Side-chain replacements in a nanobody modelled against a Halomonas PqqD family protein

A surface that mixes nonpolar and charged groups poses a double problem: a binder must shield the hydrocarbon from water without stranding a charge. The site considered here, on a PqqD family protein from Halomonas, is of this kind, with leucines and phenylalanines lying among aspartates and a lysine. The binder is a nanobody of 117 residues. All structures are computed, and every verdict on binding is a prediction drawn from a modelled interface, not a measurement.

Target sequence: MMINSGSIVRRNPVIIAAGVDEEIVMMSSDCGQYFGLSSVAAHIWRLMEEPVRIDTLVELLCEHYDIDPASCEADTLDFAKKMLDAGLFEEINY

Starting nanobody: QVQLQESGGGLVQAGGSLRLSCKASGITFSDSLVTWYRQAPGKERELVALIFDGGFTYTVDSVKGRFTISRDNVQNTVYLEMNNLKPEDTAVYYCNAFAFGRFRDYWGQGTQVTVSS

The two are predicted to dock like this:
Amino acid sequence: MMINSGSIVRRNPVIIAAGVDEEIVMMSSDCGQYFGLSSVAAHIWRLMEEPVRIDTLVELLCEHYDIDPASCEADTLDFAKKMLDAGLFEEINY
Amino acid sequence: QVQLQESGGGLVQAGGSLRLSCKASGITFSDSLVTWYRQAPGKERELVALIFDGGFTYTVDSVKGRFTISRDNVQNTVYLEMNNLKPEDTAVYYCNAFAFGRFRDYWGQGTQVTVSS
């Protein structure tokens, strides 16, 4: 999966998810297994209620966590790639 | 300081099994996204499997059904069980942890896995 800071990503709509306090509980679309996101991962998921550009997501996270912008961009991009590969996010091409 | 130490690599015959371990200090795997990557000579590093802090796991199609990622929070260790190994699985395997409390990636040094036919 090749994405960059200009890419637009969103939650994969086939994932059934619900917020429980600070966590996100997710269910596999074809079985009853439950798993979750917590901490920063849950925060990122909640920021993606609408499609978002990676550079916008970087700005939001960088400001919130007071992190060096270059490190934040690289780590956010890497996280997004992992989520795309795992089928939790999908890229939108316009 | 944060350290990730891989172990369990080695030489194995095709069809054999290995279990890789990644032990952390300085961060807690129960609050991390932990990923195994591998890099074969002359190829780019590729994701193999990952496990989220809440227990969600993902394994790439090429190793699905043969490799299993798991975590032991008491020992602060993540494992990669590799079964039915093939020569194309030969690579250096790297442990990566994205520590959510620090918003940073950390890398281990890698462990060599060599599968002979």

Numbering runs sequentially along each chain and follows no antibody scheme. In the starting model, the nanobody's CDR2 loop meets the target around Phe35, Leu37 and Ala86, while CDR3 lies against helices bearing Val40, Asp75 and Lys82. Each variant carries one or more replacements in the nanobody and is compared with the parent, the best design up to that point.

(1) The first variant changes phenylalanine 56 to methionine, and the prediction is greatly reduced binding. In the parent, this CDR2 ring rests against the target's Phe35 and Leu88, whereas the variant yields no reliable pose. Methionine is also nonpolar, but its flexible chain may be a poor substitute for a flat ring.

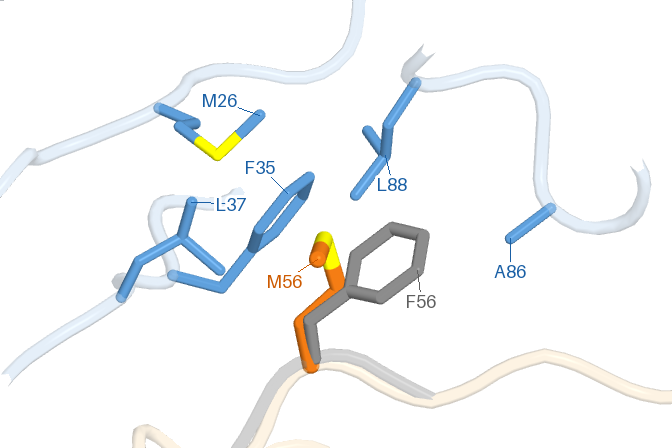
Phenylalanine 56 to methionine, laid onto the parent's pose near Phe35 and Leu88, with the old side chain gray, the new one orange and target residues blue. Dashes in these pictures mark polar contacts in a single prediction; only those that persist from model to model count as bonds in the text.

(2) With aspartate 53 changed to leucine, tyrosine 58 to tryptophan and asparagine 96 to serine, predicted affinity falls steeply. The original residues hydrogen bond, respectively, to the target's Ser38, Asp85 backbone and Lys82. All three bonds are put at risk, but no trustworthy complex emerges to show which matters.

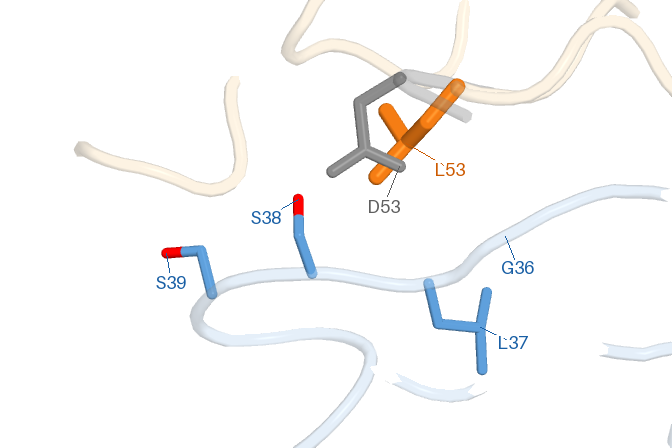
Aspartate 53 to leucine, beside the target's Leu37, Ser38 and Ser39.

(3) When it comes to changing phenylalanine 56 to glutamate, modelled binding gets much worse. The binder cannot be placed with confidence. A carboxylate against the target's Phe35 and Leu88 would presumably give up water without gaining a partner.

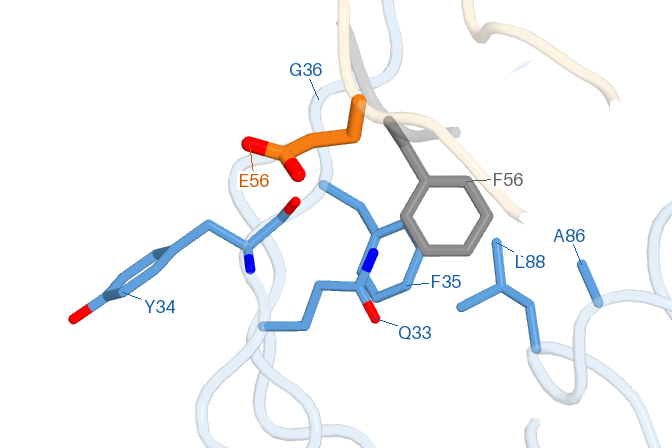
Phenylalanine 56 to glutamate, near the target's Phe35, Gly36 and Leu88.

(4) If phenylalanine 52 is changed to isoleucine, tyrosine 58 to serine and phenylalanine 98 to tryptophan, binding is expected to be compromised. The parent's Phe52 covers the target's Leu37, Met83 and Leu88, its Tyr58 meets Asp85 and Ala86, and its Phe98 touches Asp75. Shrinking the first two may leave gaps, although the pose is too uncertain to assign blame.

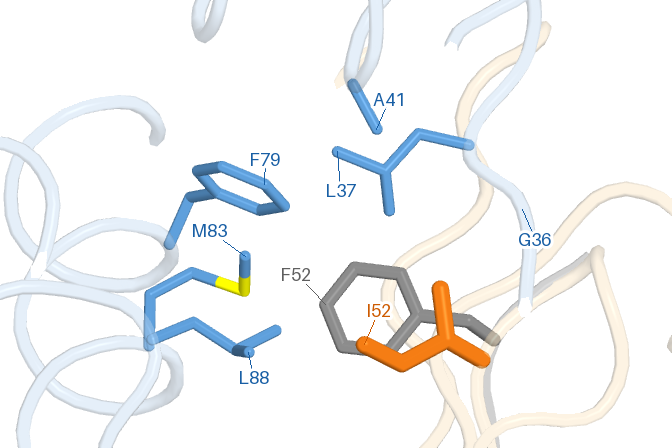
Phenylalanine 52 to isoleucine, among the target's Leu37, Met83 and Leu88.

(5) Next come aspartate 53 to glutamine, phenylalanine 56 to leucine and phenylalanine 98 to arginine, for which the computed verdict is far weaker binding. No dependable pose forms. Arginine might seem suited to the target's Asp75, but any benefit is hidden in a variant that also alters the partner of Ser38 and removes the ring beside Phe35.

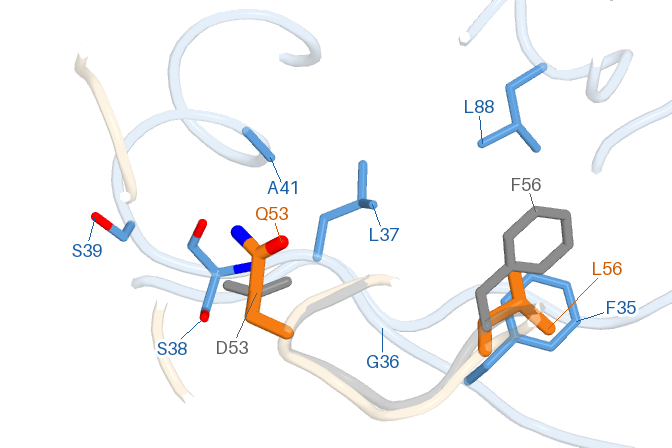
Aspartate 53 to glutamine and phenylalanine 56 to leucine, laid onto the parent's pose near the target's Phe35 and Ser38.

(6) With tyrosine 58 changed to arginine and arginine 104 to histidine, predicted affinity rises. Arg58 hydrogen bonds to the backbone of the target's Ala86, where tyrosine bonded to that of Asp85. In CDR3, Arg104 only grazed the target's Asp75, whereas the compact His104 both packs against it and hydrogen bonds to it. The binder's Leu47 also reaches Asp85. Neither replacement can be credited alone, and both pass into the new parent.

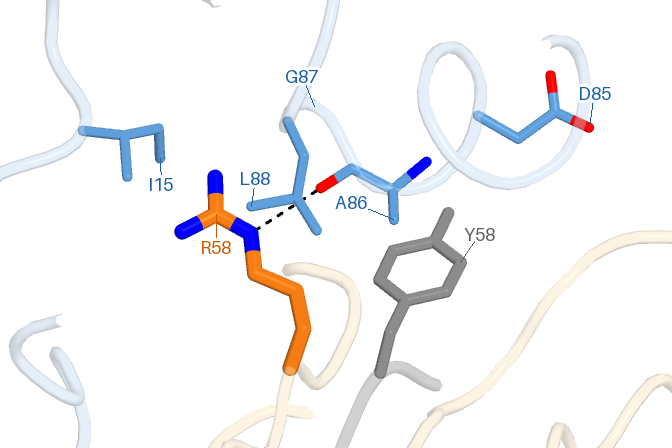
Tyrosine 58 to arginine, beside the target's Asp85 and Ala86.

(7) As for phenylalanine 56 to glutamate together with arginine 58 to phenylalanine, modelled binding gets far worse. Glu56 finds the backbone of the target's Gly36 but abandons Met26 and Leu88, which the ring touches in this parent. Phe58 cannot keep the hydrogen bond to the target's Ala86. The new polar contact appears to be poor compensation for lost nonpolar packing.

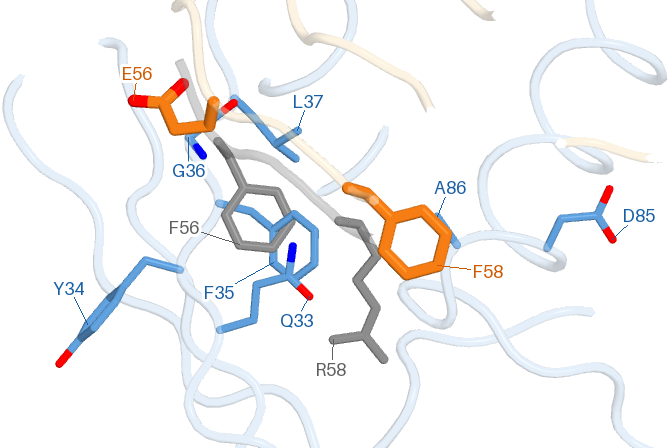
Phenylalanine 56 to glutamate and arginine 58 to phenylalanine, near the target's Phe35, Gly36, Asp85 and Ala86.

(8) If phenylalanine 56 is changed to glutamate, phenylalanine 103 to tyrosine and aspartate 105 to asparagine, binding is predicted to suffer. The CDR3 contacts look favorable: Tyr103 adds a hydrogen bond to the target's Thr76, and Asn105 exchanges a salt bridge to Lys82 and a repulsion from Asp78 for hydrogen bonds to both and to Asp75. Glu56, however, again loses the target's Met26 and Leu88, which probably outweighs these gains.

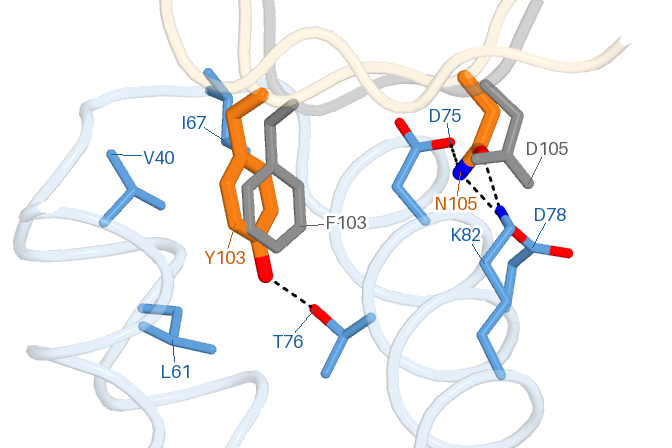
Phenylalanine 103 to tyrosine and aspartate 105 to asparagine, near the target's Asp75, Thr76, Asp78 and Lys82.

(9) Pairing phenylalanine 56 to glutamate with aspartate 105 to asparagine gives a prediction of sharply reduced binding. The model finds no convincing pose. This variant differs from the preceding one only in lacking Tyr103, so the hydroxyl that reaches the target's Thr76 seems to soften the loss in this background.

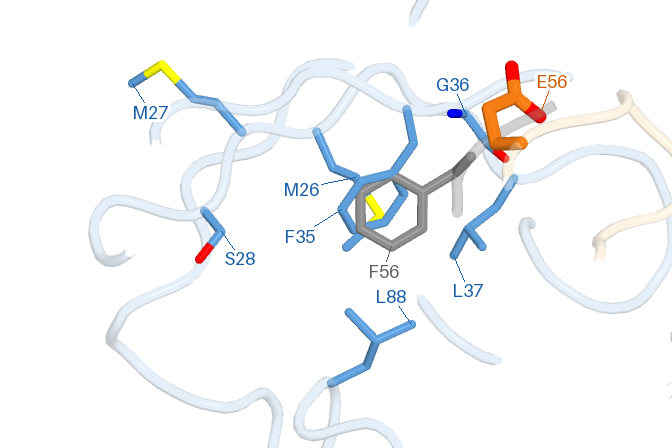
Phenylalanine 56 to glutamate, near the target's Met26, Phe35 and Leu88.

(10) With glycine 54 changed to asparagine and arginine 58 to phenylalanine, computed affinity falls. The parent's Gly54 makes a backbone-to-backbone hydrogen bond with the target's Gly36, which Asn54 merely touches. Phe58 also gives up the bond to the target's Ala86, so either loss could contribute.

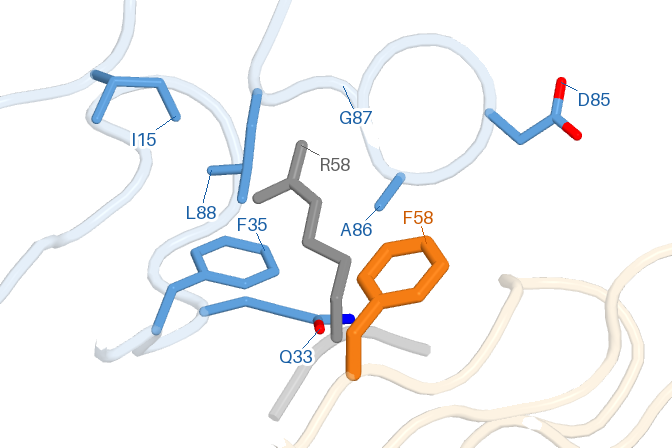
Arginine 58 to phenylalanine, near the target's Phe35, Asp85 and Ala86.

(11) When the sole replacement is arginine 58 to phenylalanine, predicted binding gets worse. The ring lies against the target's Asp85 and Ala86 but offers no donor to the Ala86 backbone, and the binder's His104 stops packing on Asp75. In this parent, the added ring contact apparently does not repay those losses.

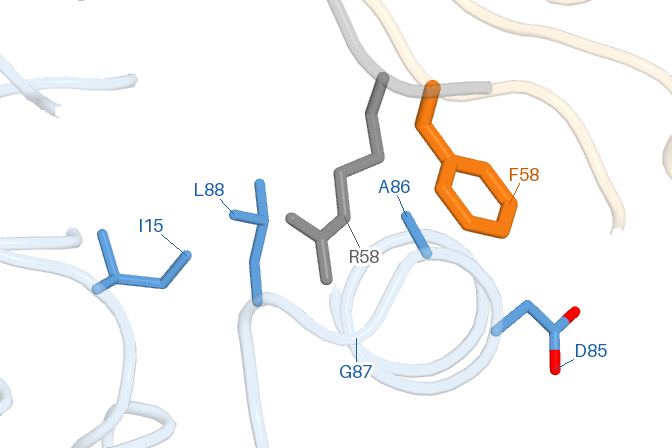
Arginine 58 to phenylalanine, beside the target's Asp85, Ala86 and Leu88.

(12) If phenylalanine 52 is changed to tryptophan, histidine 104 to lysine and aspartate 105 to glutamine, binding is expected to weaken. Trp52 keeps the old nonpolar contacts and adds the target's Phe79, while Gln105 hydrogen bonds to Asp78 and Lys82 in place of the salt bridge. Yet Lys104 scarcely reaches the target's Asp75, and the binder's Phe103 leaves it too. A looser hold on that aspartate is a plausible cause.

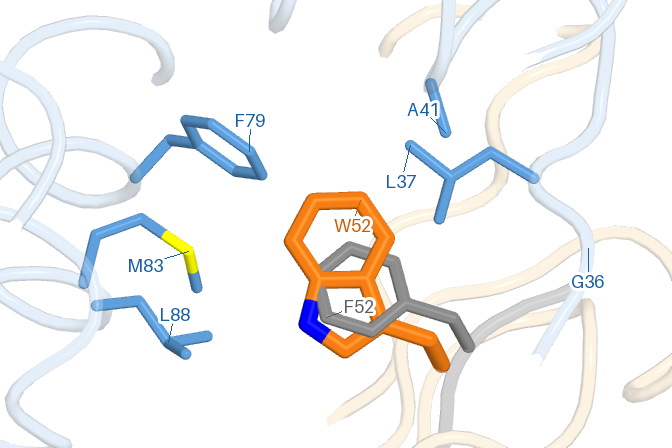
Phenylalanine 52 to tryptophan, among the target's Leu37, Ala41, Phe79 and Met83.

(13) For phenylalanine 98 to leucine, the prediction is reduced binding. The parent's ring spans the target's Asp75 and Phe79, whereas leucine reaches only Phe79. This single replacement suggests that the position needs breadth as well as nonpolar character.

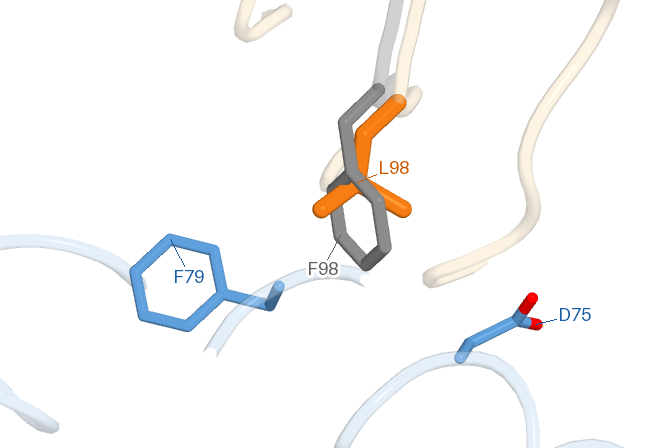
Phenylalanine 98 to leucine, beside the target's Asp75 and Phe79.

(14) With phenylalanine 98 changed to tryptophan, phenylalanine 103 to tyrosine and aspartate 105 to asparagine, predicted affinity rises. Trp98 extends to the target's Val40 and hydrogen bonds to the Asp75 backbone, as its ring NH allows. Tyr103 bonds to Thr76 and adds Tyr65 and Cys72 to its neighbors. Asn105 bonds to Asp75 and removes a negative charge near Asp78. The salt bridge disappears, but the binder's framework Tyr37 now hydrogen bonds to the target's Lys82. The gain belongs to the set, and this variant becomes the parent.

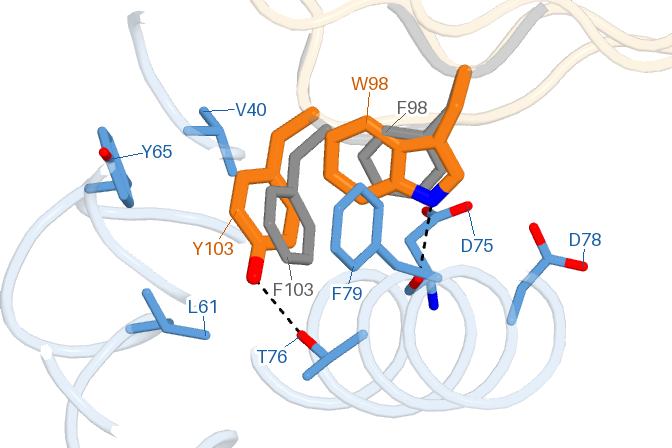
Phenylalanine 103 to tyrosine and phenylalanine 98 to tryptophan, near the target's Val40, Asp75, Thr76 and Phe79.

(15) Turning to phenylalanine 56 to glycine, threonine 57 to valine and asparagine 105 to isoleucine, modelled binding gets much worse. Gly56 and Val57 only brush the target around Phe35, leaving the ring's former contacts unfilled. Ile105 sets hydrocarbon against the target's Asp75 and Asp78, and hydrogen bonds from the binder's positions 37, 98 and 105 vanish. Both loops probably share the damage.

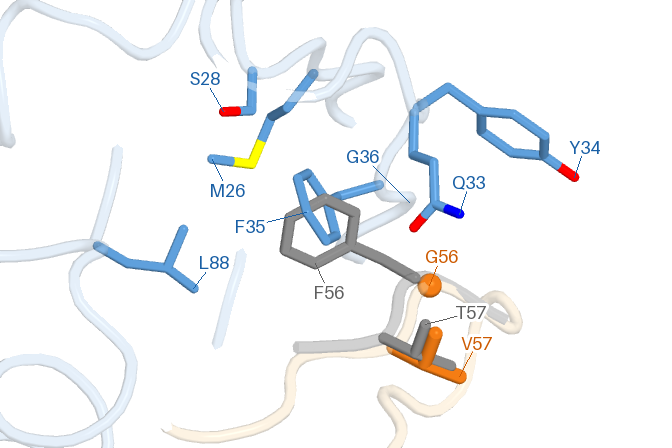
Phenylalanine 56 to glycine and threonine 57 to valine, near the target's Met26, Gln33, Phe35 and Leu88.

(16) If phenylalanine 100 is changed to tyrosine, tyrosine 103 to leucine and asparagine 105 to arginine, binding is expected to be severely compromised. In the parent, these residues respectively cover the target's Val40 and Ala41, occupy the hollow by Leu61 and Ile67, and bond to Asp75. Leucine may underfill that hollow, but without a credible pose the cause remains open.

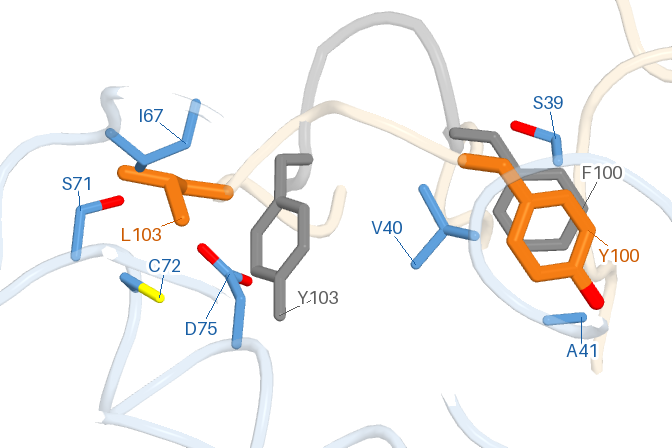
Tyrosine 103 to leucine and phenylalanine 100 to tyrosine, laid onto the parent's pose near the target's Val40, Ala41 and Ile67.

(17) Combining threonine 35 to serine, aspartate 53 to valine and histidine 104 to tyrosine brings a forecast of greatly reduced binding. The complex cannot be modelled reliably. The parent's Thr35, in CDR1, hardly meets the target's Lys82, so disturbing the hydrogen bonds from Asp53 to Ser38 and from His104 to Asp75 seems the likelier cause.

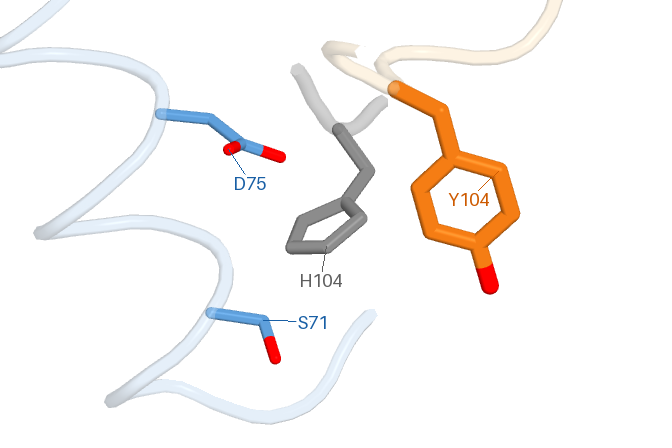
Histidine 104 to tyrosine, beside the target's Ser71 and Asp75.

(18) With arginine 58 changed to phenylalanine in the present parent, predicted affinity rises. As in variant 11, the ring trades a backbone hydrogen bond for packing across the target's Asp85 and Ala86. This time the binder's His104 keeps its packing on Asp75, and its Thr35 settles against Lys82. The remodelled CDR3 may steady the complex enough for the trade to pay, although the contacts do not fully explain the reversal. Phe58 is carried forward.

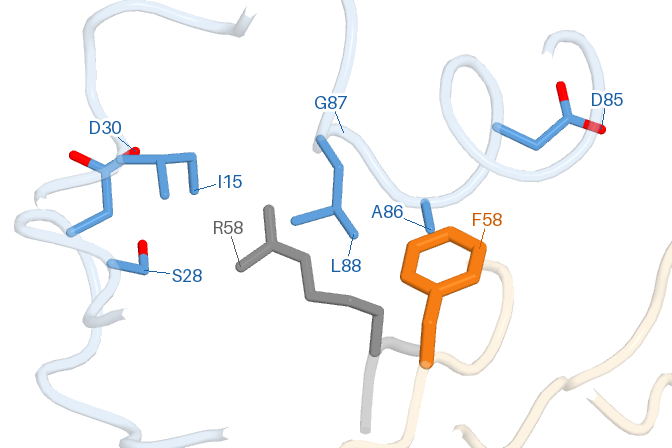
Arginine 58 to phenylalanine, near the target's Ile15, Asp85 and Ala86.

(19) In the case of phenylalanine 58 to tyrosine, tryptophan 98 to phenylalanine and histidine 104 to arginine, computed binding gets far worse. All three restore starting residues. Tyr58 regains its bond to the target's Asp85 backbone, but Phe98 loses Val40, Asp78 and the bond to the Asp75 backbone, while Arg104 barely reaches Asp75. The binder's Tyr37 also releases Lys82. The weakened CDR3 contacts offer the likeliest explanation.

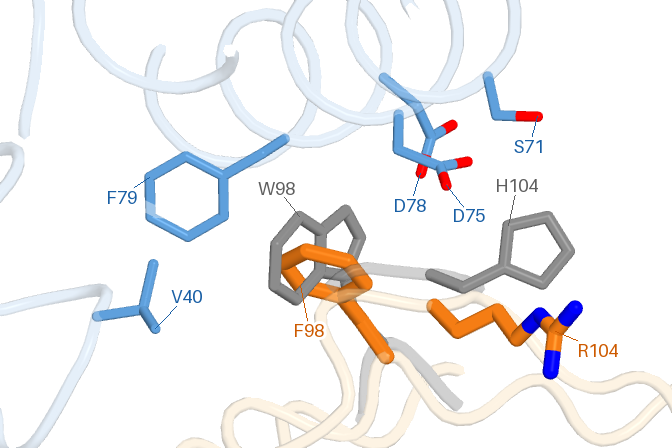
Tryptophan 98 to phenylalanine and histidine 104 to arginine, near the target's Val40, Asp75, Asp78 and Phe79.

The best design overall is variant 18, which has a confidently modelled interface and is predicted to bind far better than the starting nanobody. It differs from the start by Phe58, Trp98, Tyr103, His104 and Asn105.

Final nanobody: QVQLQESGGGLVQAGGSLRLSCKASGITFSDSLVTWYRQAPGKERELVALIFDGGFTFTVDSVKGRFTISRDNVQNTVYLEMNNLKPEDTAVYYCNAWAFGRYHNYWGQGTQVTVSS

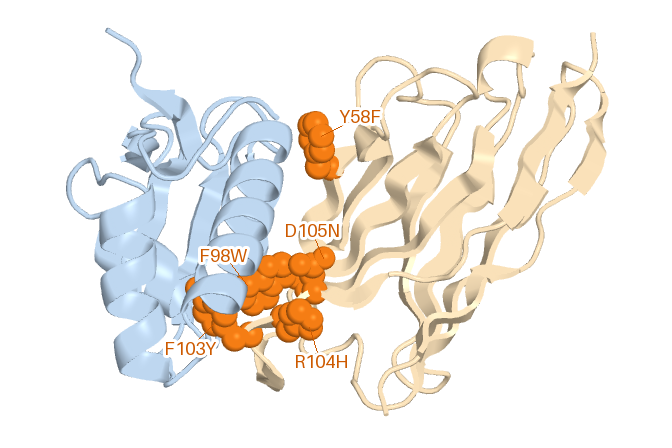
The whole final complex, with the target pale blue, the binder pale orange and side chains that differ from the start shown as orange spheres.

The predictions favor aromatic cover for the target's nonpolar patches. In CDR2, this means Phe52 against Leu37, Met83 and Leu88, and Phe56 against Phe35; every variant lacking the ring at 56 fares worse. The binder's Asp53, bonded to the target's Ser38, and Gly54 are best retained, although neither is varied alone. Position 58 depends on context, with phenylalanine preferred to arginine only after CDR3 has changed.

In CDR3, the models favor Phe100 over the target's Val40 and Ala41, alongside rings that can also hydrogen bond: Trp98 across Phe79 and Asp75, and Tyr103 beside Leu61, Ile67 and Thr76. The target's Asp75 appears best served by compact donors such as His104 and Asn105, and its Lys82 by the binder's Tyr37 and Asn96. The predictions argue against glutamate or non-aromatic residues at 56, against shrinking the rings at 98 and 103, and against assuming that a long, positive side chain at 104 will engage an aspartate simply because their charges are opposite.